# Tuning a minibinder against a DUF35 domain-containing protein

The binder covered a patch of the target, a DUF35 domain-containing protein from an unclassified Novosphingobium, where strands meet loops. Aromatic side chains shared this surface with serines and charged residues, and the 68-residue minibinder faced it mainly with its second and third helices and the loop between them. All structures and outcomes described here were computed, and none was measured.

Target sequence: MMYVSAVTPFAHKSESADVTVTDGQYHCRAFSYPCHAVEGEVVTEPLQLFDEAICLMFEDAEPRIESTGDVGFRHFGVAKVLDVENDLLSVGELIFQVGELPRGLAVGDAVEFECVRIDLR

Starting binder sequence: SDEKIRELLSRYSISQIVREYRIYLDARRDYDAGDISEEQFRALAGAYFEIRKYLTDEELAQLARENQ

Here is the predicted structure of the unmutated complex.
Amino acid sequence: MMYVSAVTPFAHKSESADVTVTDGQYHCRAFSYPCHAVEGEVVTEPLQLFDEAICLMFEDAEPRIESTGDVGFRHFGVAKVLDVENDLLSVGELIFQVGELPRGLAVGDAVEFECVRIDLR
Amino acid sequence: SDEKIRELLSRYSISQIVREYRIYLDARRDYDAGDISEEQFRALAGAYFEIRKYLTDEELAQLARENQ
């Protein structure tokens, strides 16, 4: 189960927010606009990777996800292919939708990914 | 032109175009007010700048009015 653990609007009247989403083991910093997220809310839809690059790994690796810099929106990690038809990846119970997975992937394959931003819609 | 619009719509749906325009407007306001950094602004406005290669601000504003 993934849920919202923190909501930080960018500015006092901003509709945009930095939202932390976690499954209790992994977490990521998502951008949300217009943000209606509330701390403790269960996230039932996949998060969206924005401007992503995805590469099949030659070997299995432990899942991981990391954000970078003070802004923290760029992410890198290792995910598992969850659903090839709907272009879903997972890191633990965090679920991400991408634009289009590389061809030839199967459910359970490990992929290395990076993206400019993760969106909570 | 029709060719440019067709290319744009192959990359972005209408709803995504409107969404990125609204994200840009919100980010621009916050940046002009000094509430977010240039780096944050660039991270939020990137898609808008790509879309602006195809559509003017007036066309984007019209799309946003039509697609509430």

Each variant was made from the current lead, the best design up to that point, and compared with it.

## Helix 2 and the neighbouring face of helix 3

Introducing methionine in place of Arg22 was predicted to leave binding about the same. Both side chains lay against target Tyr33 from helix 2, suggesting that this contact did not need a positive charge. The starting design remained the lead.

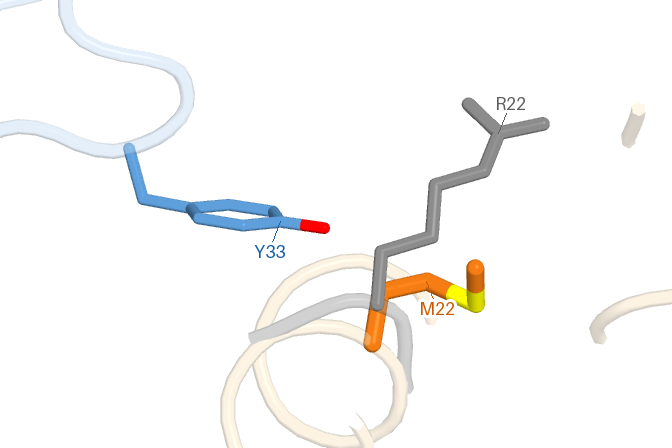
Methionine (new, orange) in place of Arg22 (old, gray), beside target Tyr33 (blue). Each close-up shows one of several predicted models, with close polar atoms joined by dashes; a bond that most other predictions lack is treated as absent in the text.

Once leucine stood in place of Asp30, predicted affinity was essentially unchanged, and the swap was not kept. This helix 2 position traded a hydrogen bond to target Ser14 for packing against target Phe10, while binder Asp26 also lost its bond to that serine. The nonpolar gain may have offset the polar losses.

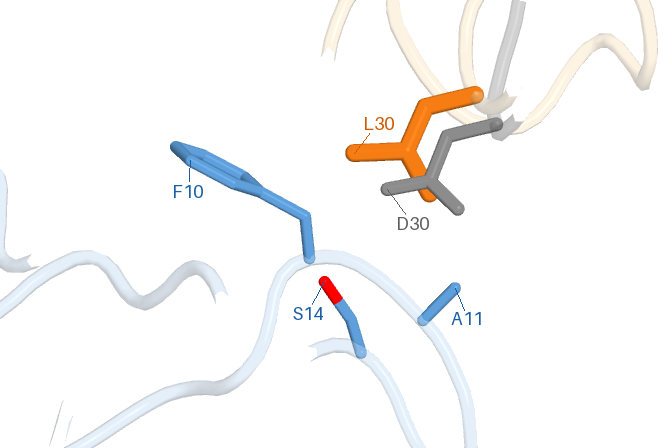
Leucine in place of Asp30, with target Phe10, Ala11 and Ser14.

For alanine in place of Ile23, the model indicated impaired binding. The isoleucine, on helix 2, had rested against target Phe31 and Tyr33, and the variant could not be placed reliably on the target. A methyl group was probably too small to cover those rings.

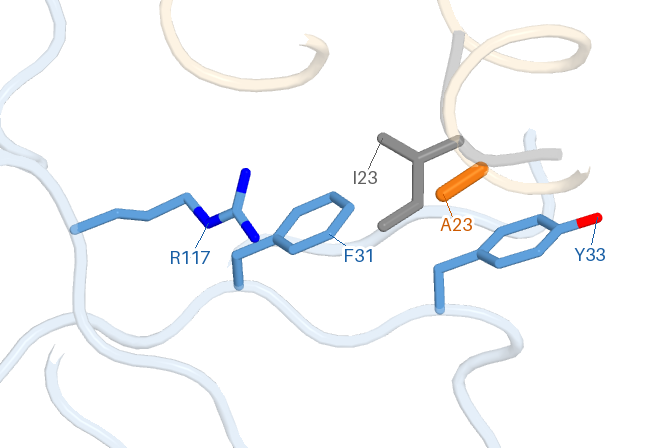
Alanine in place of Ile23, with target Phe31, Tyr33 and Arg117.

Leucine in place of Ala43, set against the current lead, gave a tie in predicted binding. On helix 3, alanine had only grazed target Arg117, whereas leucine reached target Val71 and Phe73. However, binder Asp26 and Asp30 lost their hydrogen bonds to target Ser14, possibly cancelling the benefit. Alanine stayed.

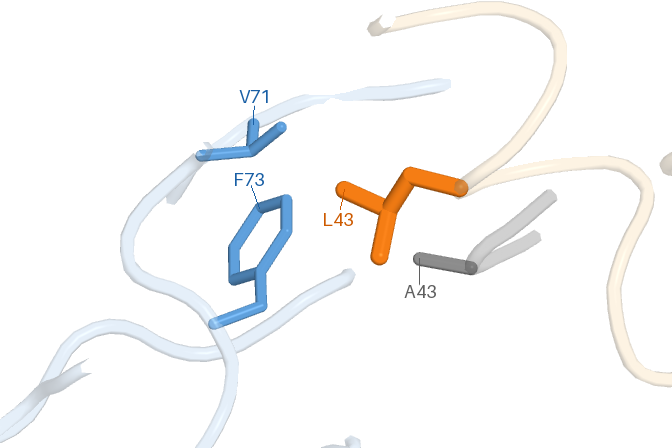
Leucine in place of Ala43, with target Val71 and Phe73.

Introducing lysine in place of Ile23 lowered predicted binding sharply, and no dependable complex emerged. A likely reason is the cost of burying a charge where isoleucine had met the rings of target Phe31 and Tyr33.

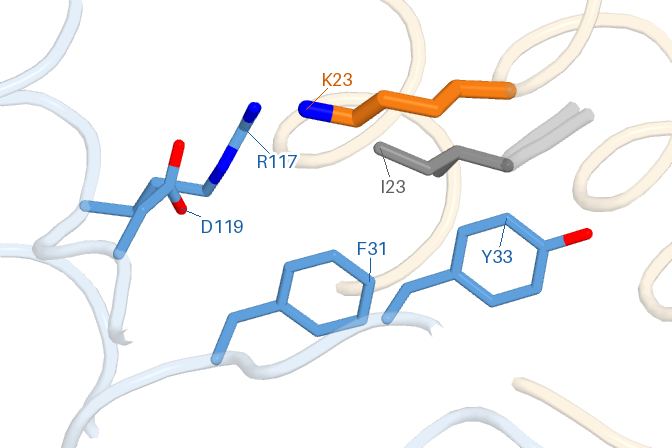
Lysine in place of Ile23, with target Phe31, Tyr33, Arg117 and Asp119.

## The connecting loop and helix 2

Once phenylalanine stood in place of Ile36, computed affinity stayed level. The ring preserved the binder loop's contact with target Phe10 and extended it to target Ala11, but binder Asp26 lost its hydrogen bond to target Ser14. The larger side chain was not adopted.

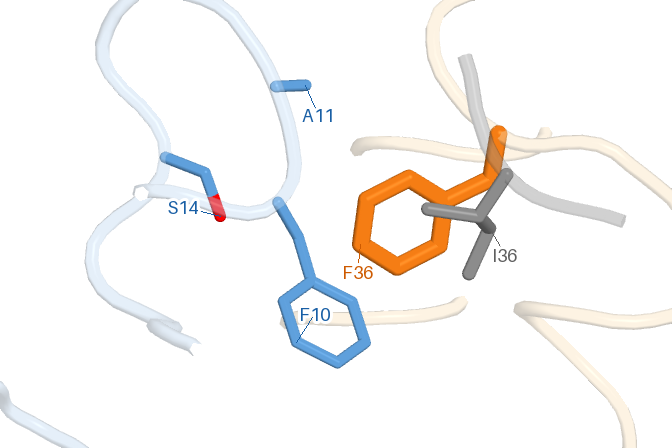
Phenylalanine in place of Ile36, with target Phe10, Ala11 and Ser14.

For lysine in place of Glu20, glutamate in place of Asp30 and leucine in place of Ile36, the model indicated severely impaired binding. The original residues had, respectively, formed a salt bridge with target Arg117, hydrogen-bonded to target Ser14 and touched target Phe10. The variant's placement was uncertain. Reversing the charge beside the arginine is a plausible cause, although none of these swaps was tested alone.

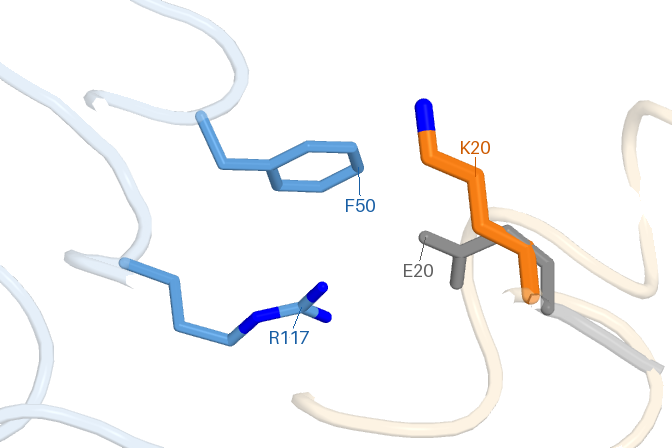
Lysine in place of Glu20, with the variant laid onto the earlier design's pose beside target Phe50 and Arg117.

Leucine in place of Ile23, compared with the current lead, left the predicted advantage with the lead. No trustworthy bound arrangement was found. Because the two side chains match in size and are both nonpolar, the fit against target Phe31 and Tyr33 seemed to depend on shape.

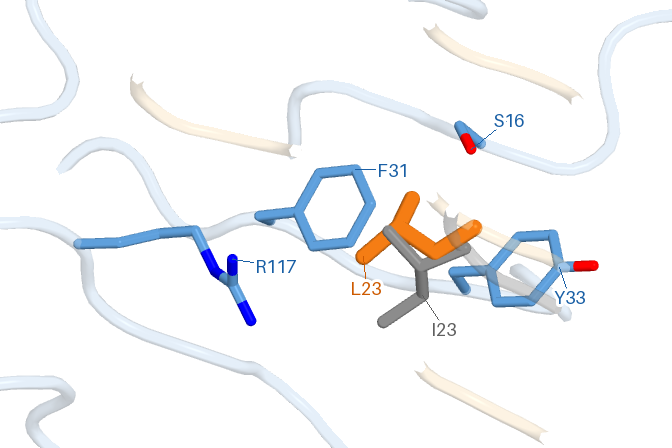
Leucine in place of Ile23, with target Ser16, Phe31, Tyr33 and Arg117.

Introducing methionine in place of Ile36 raised predicted binding, and this variant became the current lead. The loop residue still leaned on target Phe10, and binder Asp30 gained contact with target Ala11. The flexible, unbranched methionine may have let this region settle more comfortably.

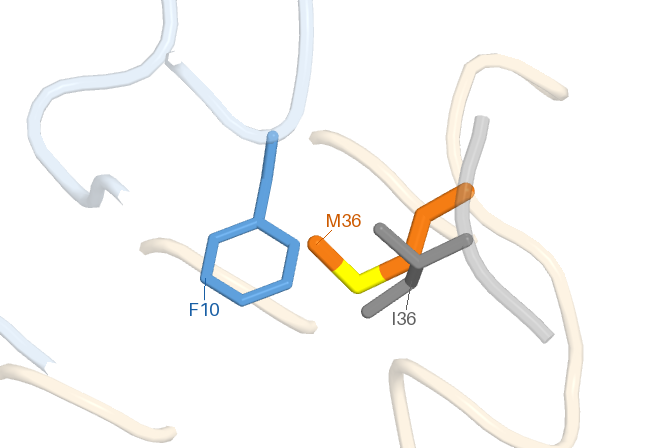
Methionine in place of Ile36, beside target Phe10.

## Between the target's serines and aromatic rings

Once tyrosine stood in place of Asp26, predicted affinity was far lower. Although close to the like charge of target Glu15, this helix 2 aspartate had hydrogen-bonded to target Ser14 and Ser16 and lain against target Tyr33. The variant had no well-defined position on the target, perhaps because a bulky ring could not fit that polar niche.

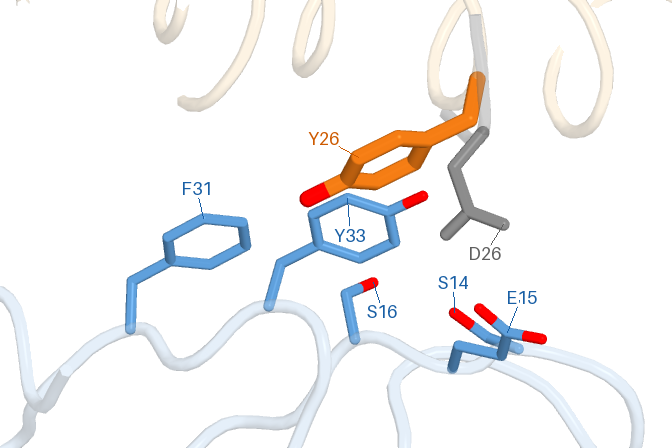
Tyrosine in place of Asp26, with target Ser14, Glu15, Ser16, Phe31 and Tyr33.

For methionine in place of Ala27, the model indicated improved binding, and the swap joined Met36 in the lead. Alanine had made no consistent contact from helix 2, and methionine only brushed target Phe10, Ser14, Ser16 and Phe31. Elsewhere, binder Arg19 recovered its original salt bridge with target Asp119, binder Asp26 packed against target Glu15, and binder Leu44 gained a backbone hydrogen bond to target Arg117. The benefit may therefore have been partly indirect.

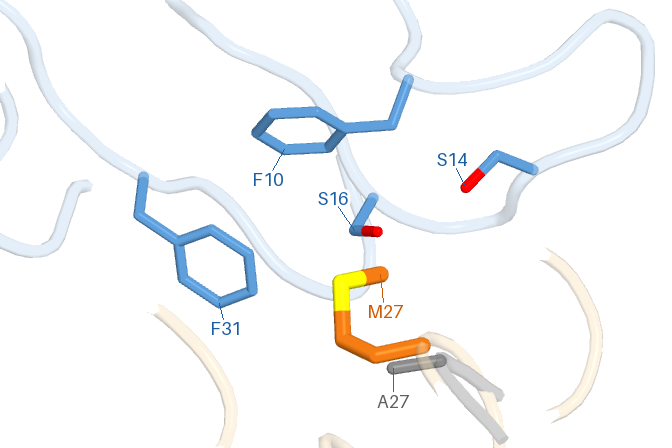
Methionine in place of Ala27, with target Phe10, Ser14, Ser16 and Phe31.

Glycine in place of Asp26, valine in place of Met27 and leucine in place of Asp35, weighed together against the current lead, left the lead far ahead in predicted binding. Valine met target Phe31, and leucine kept the loop's contact with target Ala11. Glycine, however, gave up the hydrogen bonds to target Ser14 and Ser16 and scarcely reached target Tyr33. Binder Arg19, Arg22 and Ile23 also lost contacts with that tyrosine, though Arg19 gained packing against target Asp119. Glycine, which has no side chain and tends to destabilize helices, is a reasonable but unproven suspect.

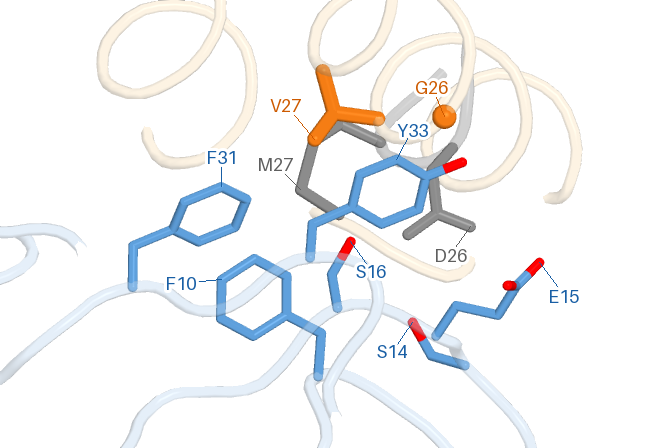
Glycine in place of Asp26 and valine in place of Met27, with target Phe10, Ser14, Glu15, Ser16, Phe31 and Tyr33.

Introducing valine in place of Ile23 lowered predicted binding. Valine still touched target Phe31 and Tyr33, so the contacts alone did not explain the decline. Being a carbon smaller, it may have filled the space less completely.

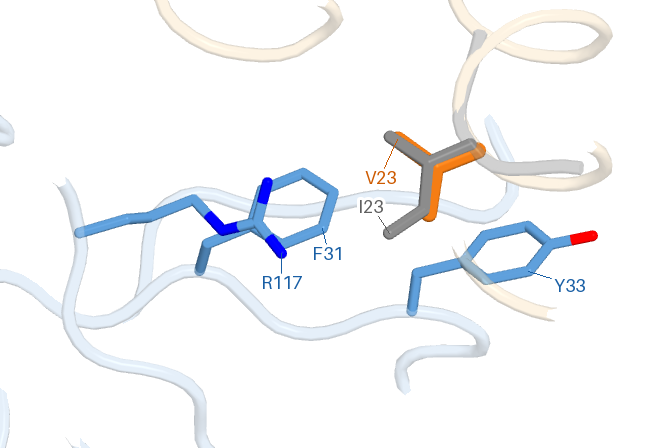
Valine in place of Ile23, with target Phe31, Tyr33 and Arg117.

## Around target Val71

Once lysine stood in place of Glu39, expected affinity was about the same, and the lead kept glutamate. Lysine made fuller contact from helix 3 with target Val71, which glutamate had only skimmed in the current lead. Charge appeared to matter little here.

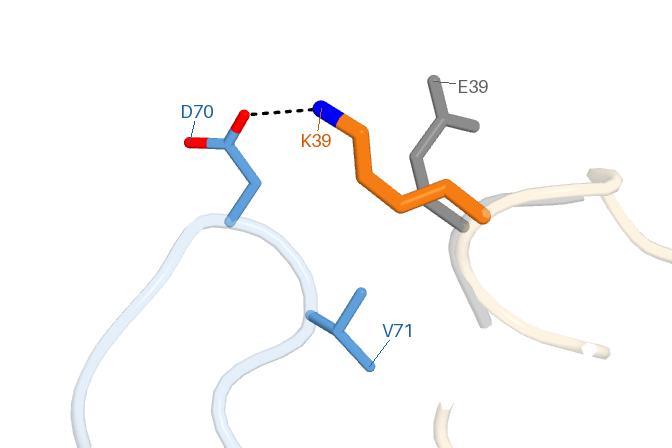
Lysine in place of Glu39, with target Asp70 and Val71.

For histidine in place of Met27, serine in place of Asp30 and tyrosine in place of Leu44, the model indicated essentially unaltered binding. Histidine nestled against target Phe10 and Phe31 and hydrogen-bonded to target Ser16, while serine lost the bond to target Ser14. On helix 3, tyrosine kept target Phe10 and Phe73 and added Val71, but lost target Phe31 and the backbone bond to target Arg117. Among other shifts, binder Arg19 lost its salt bridge with target Asp119. Gains and losses may have balanced, and none of the swaps was carried forward.

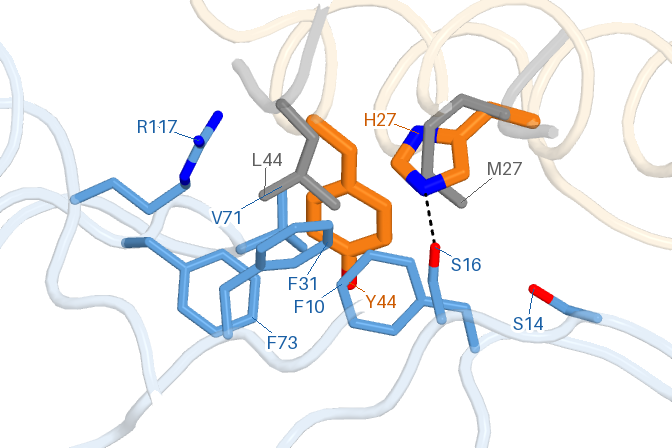
Tyrosine in place of Leu44 and histidine in place of Met27, with target Phe10, Ser14, Ser16, Phe31, Val71, Phe73 and Arg117.

## The polar residues of helix 2

Aspartate in place of Glu20, matched against the current lead, gave the lead a large advantage in predicted binding. The salt bridge with target Arg117 survived, and the acid no longer sat close to target Asp119, but packing against target Phe50 disappeared. Glutamate's extra methylene apparently supplied something that charge alone could not.

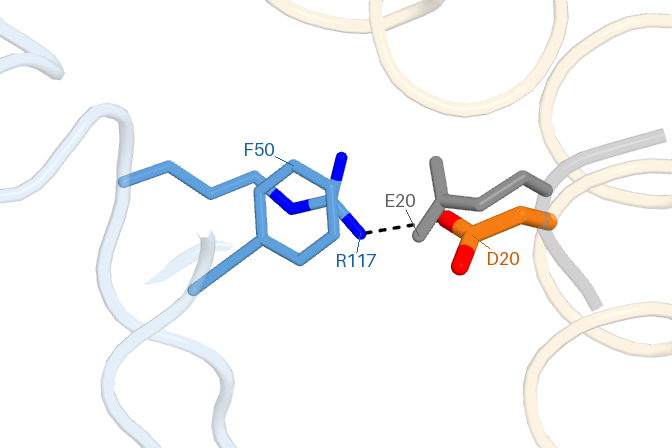
Aspartate in place of Glu20, with target Phe50 and Arg117.

Introducing glutamate in place of Ser15, glutamate in place of Asp26 and leucine in place of Asp30 raised predicted binding greatly, and all three swaps were kept. Binder position 15 made no persistent contact before or after. Binder Glu26 held on to target Ser16 and Tyr33, gave up target Ser14, and no longer lay near the negative charge of target Glu15. Leucine exchanged target Ala11 and Ser14 for target Phe10. Binder Tyr12 gained contact with target Asp51, while binder Arg22 and Ile23 lost their packing against target Tyr33. Reduced repulsion and new nonpolar contact may have combined, but no single swap can be credited, and Leu30 alone had only tied in the starting design.

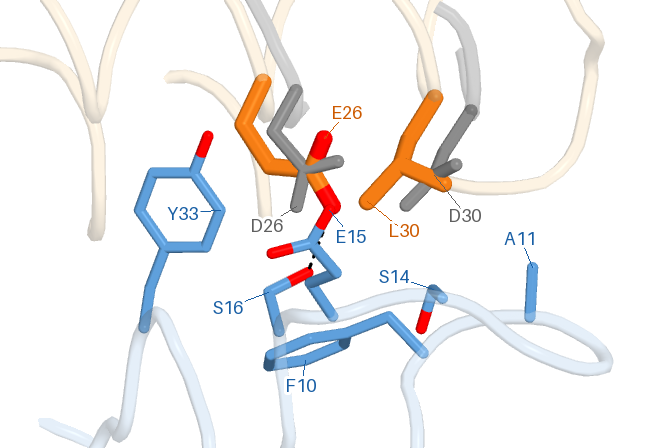
Glutamate in place of Asp26 and leucine in place of Asp30, with target Phe10, Ala11, Ser14, Glu15, Ser16 and Tyr33.

## The interface as a whole

This variant was the best design overall and was predicted to bind far better than the starting one. Its new residues were Glu15, Glu26, Met27, Leu30 and Met36.

Final binder sequence: SDEKIRELLSRYSIEQIVREYRIYLEMRRLYDAGDMSEEQFRALAGAYFEIRKYLTDEELAQLARENQ

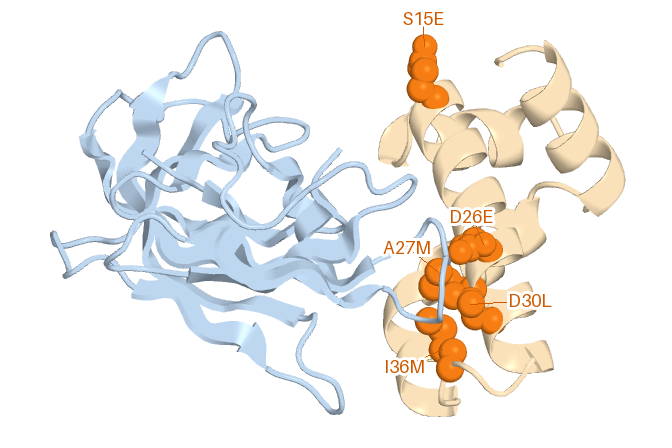
The final complex, with the target in pale blue, the binder in pale orange and the side chains that differ from the start as orange spheres.

The predictions favored well-fitted nonpolar side chains over the target's aromatic rings: binder Ile23 and Met27 against target Phe31, binder Met36 against target Phe10, and binder Leu44 spanning both. The methionines each helped as single swaps, whereas alanine, valine, leucine and especially lysine all fell short of Ile23.

Among polar contacts, the predictions favored glutamate at binder position 20, long enough to pair with target Arg117 while lying against target Phe50, with binder Arg19 alongside it bridging to target Asp119. Binder position 26 did best with an acidic side chain able to hydrogen-bond to target Ser16, particularly glutamate in the company of binder Glu15 and Leu30. Binder positions 22, 39 and 43 tolerated the swaps tried without benefit. The changes to avoid were replacing Ile23, shortening Glu20 and putting a bulky ring at position 26, along with, on the less certain evidence of combined swaps, lysine at 20 and glycine at 26.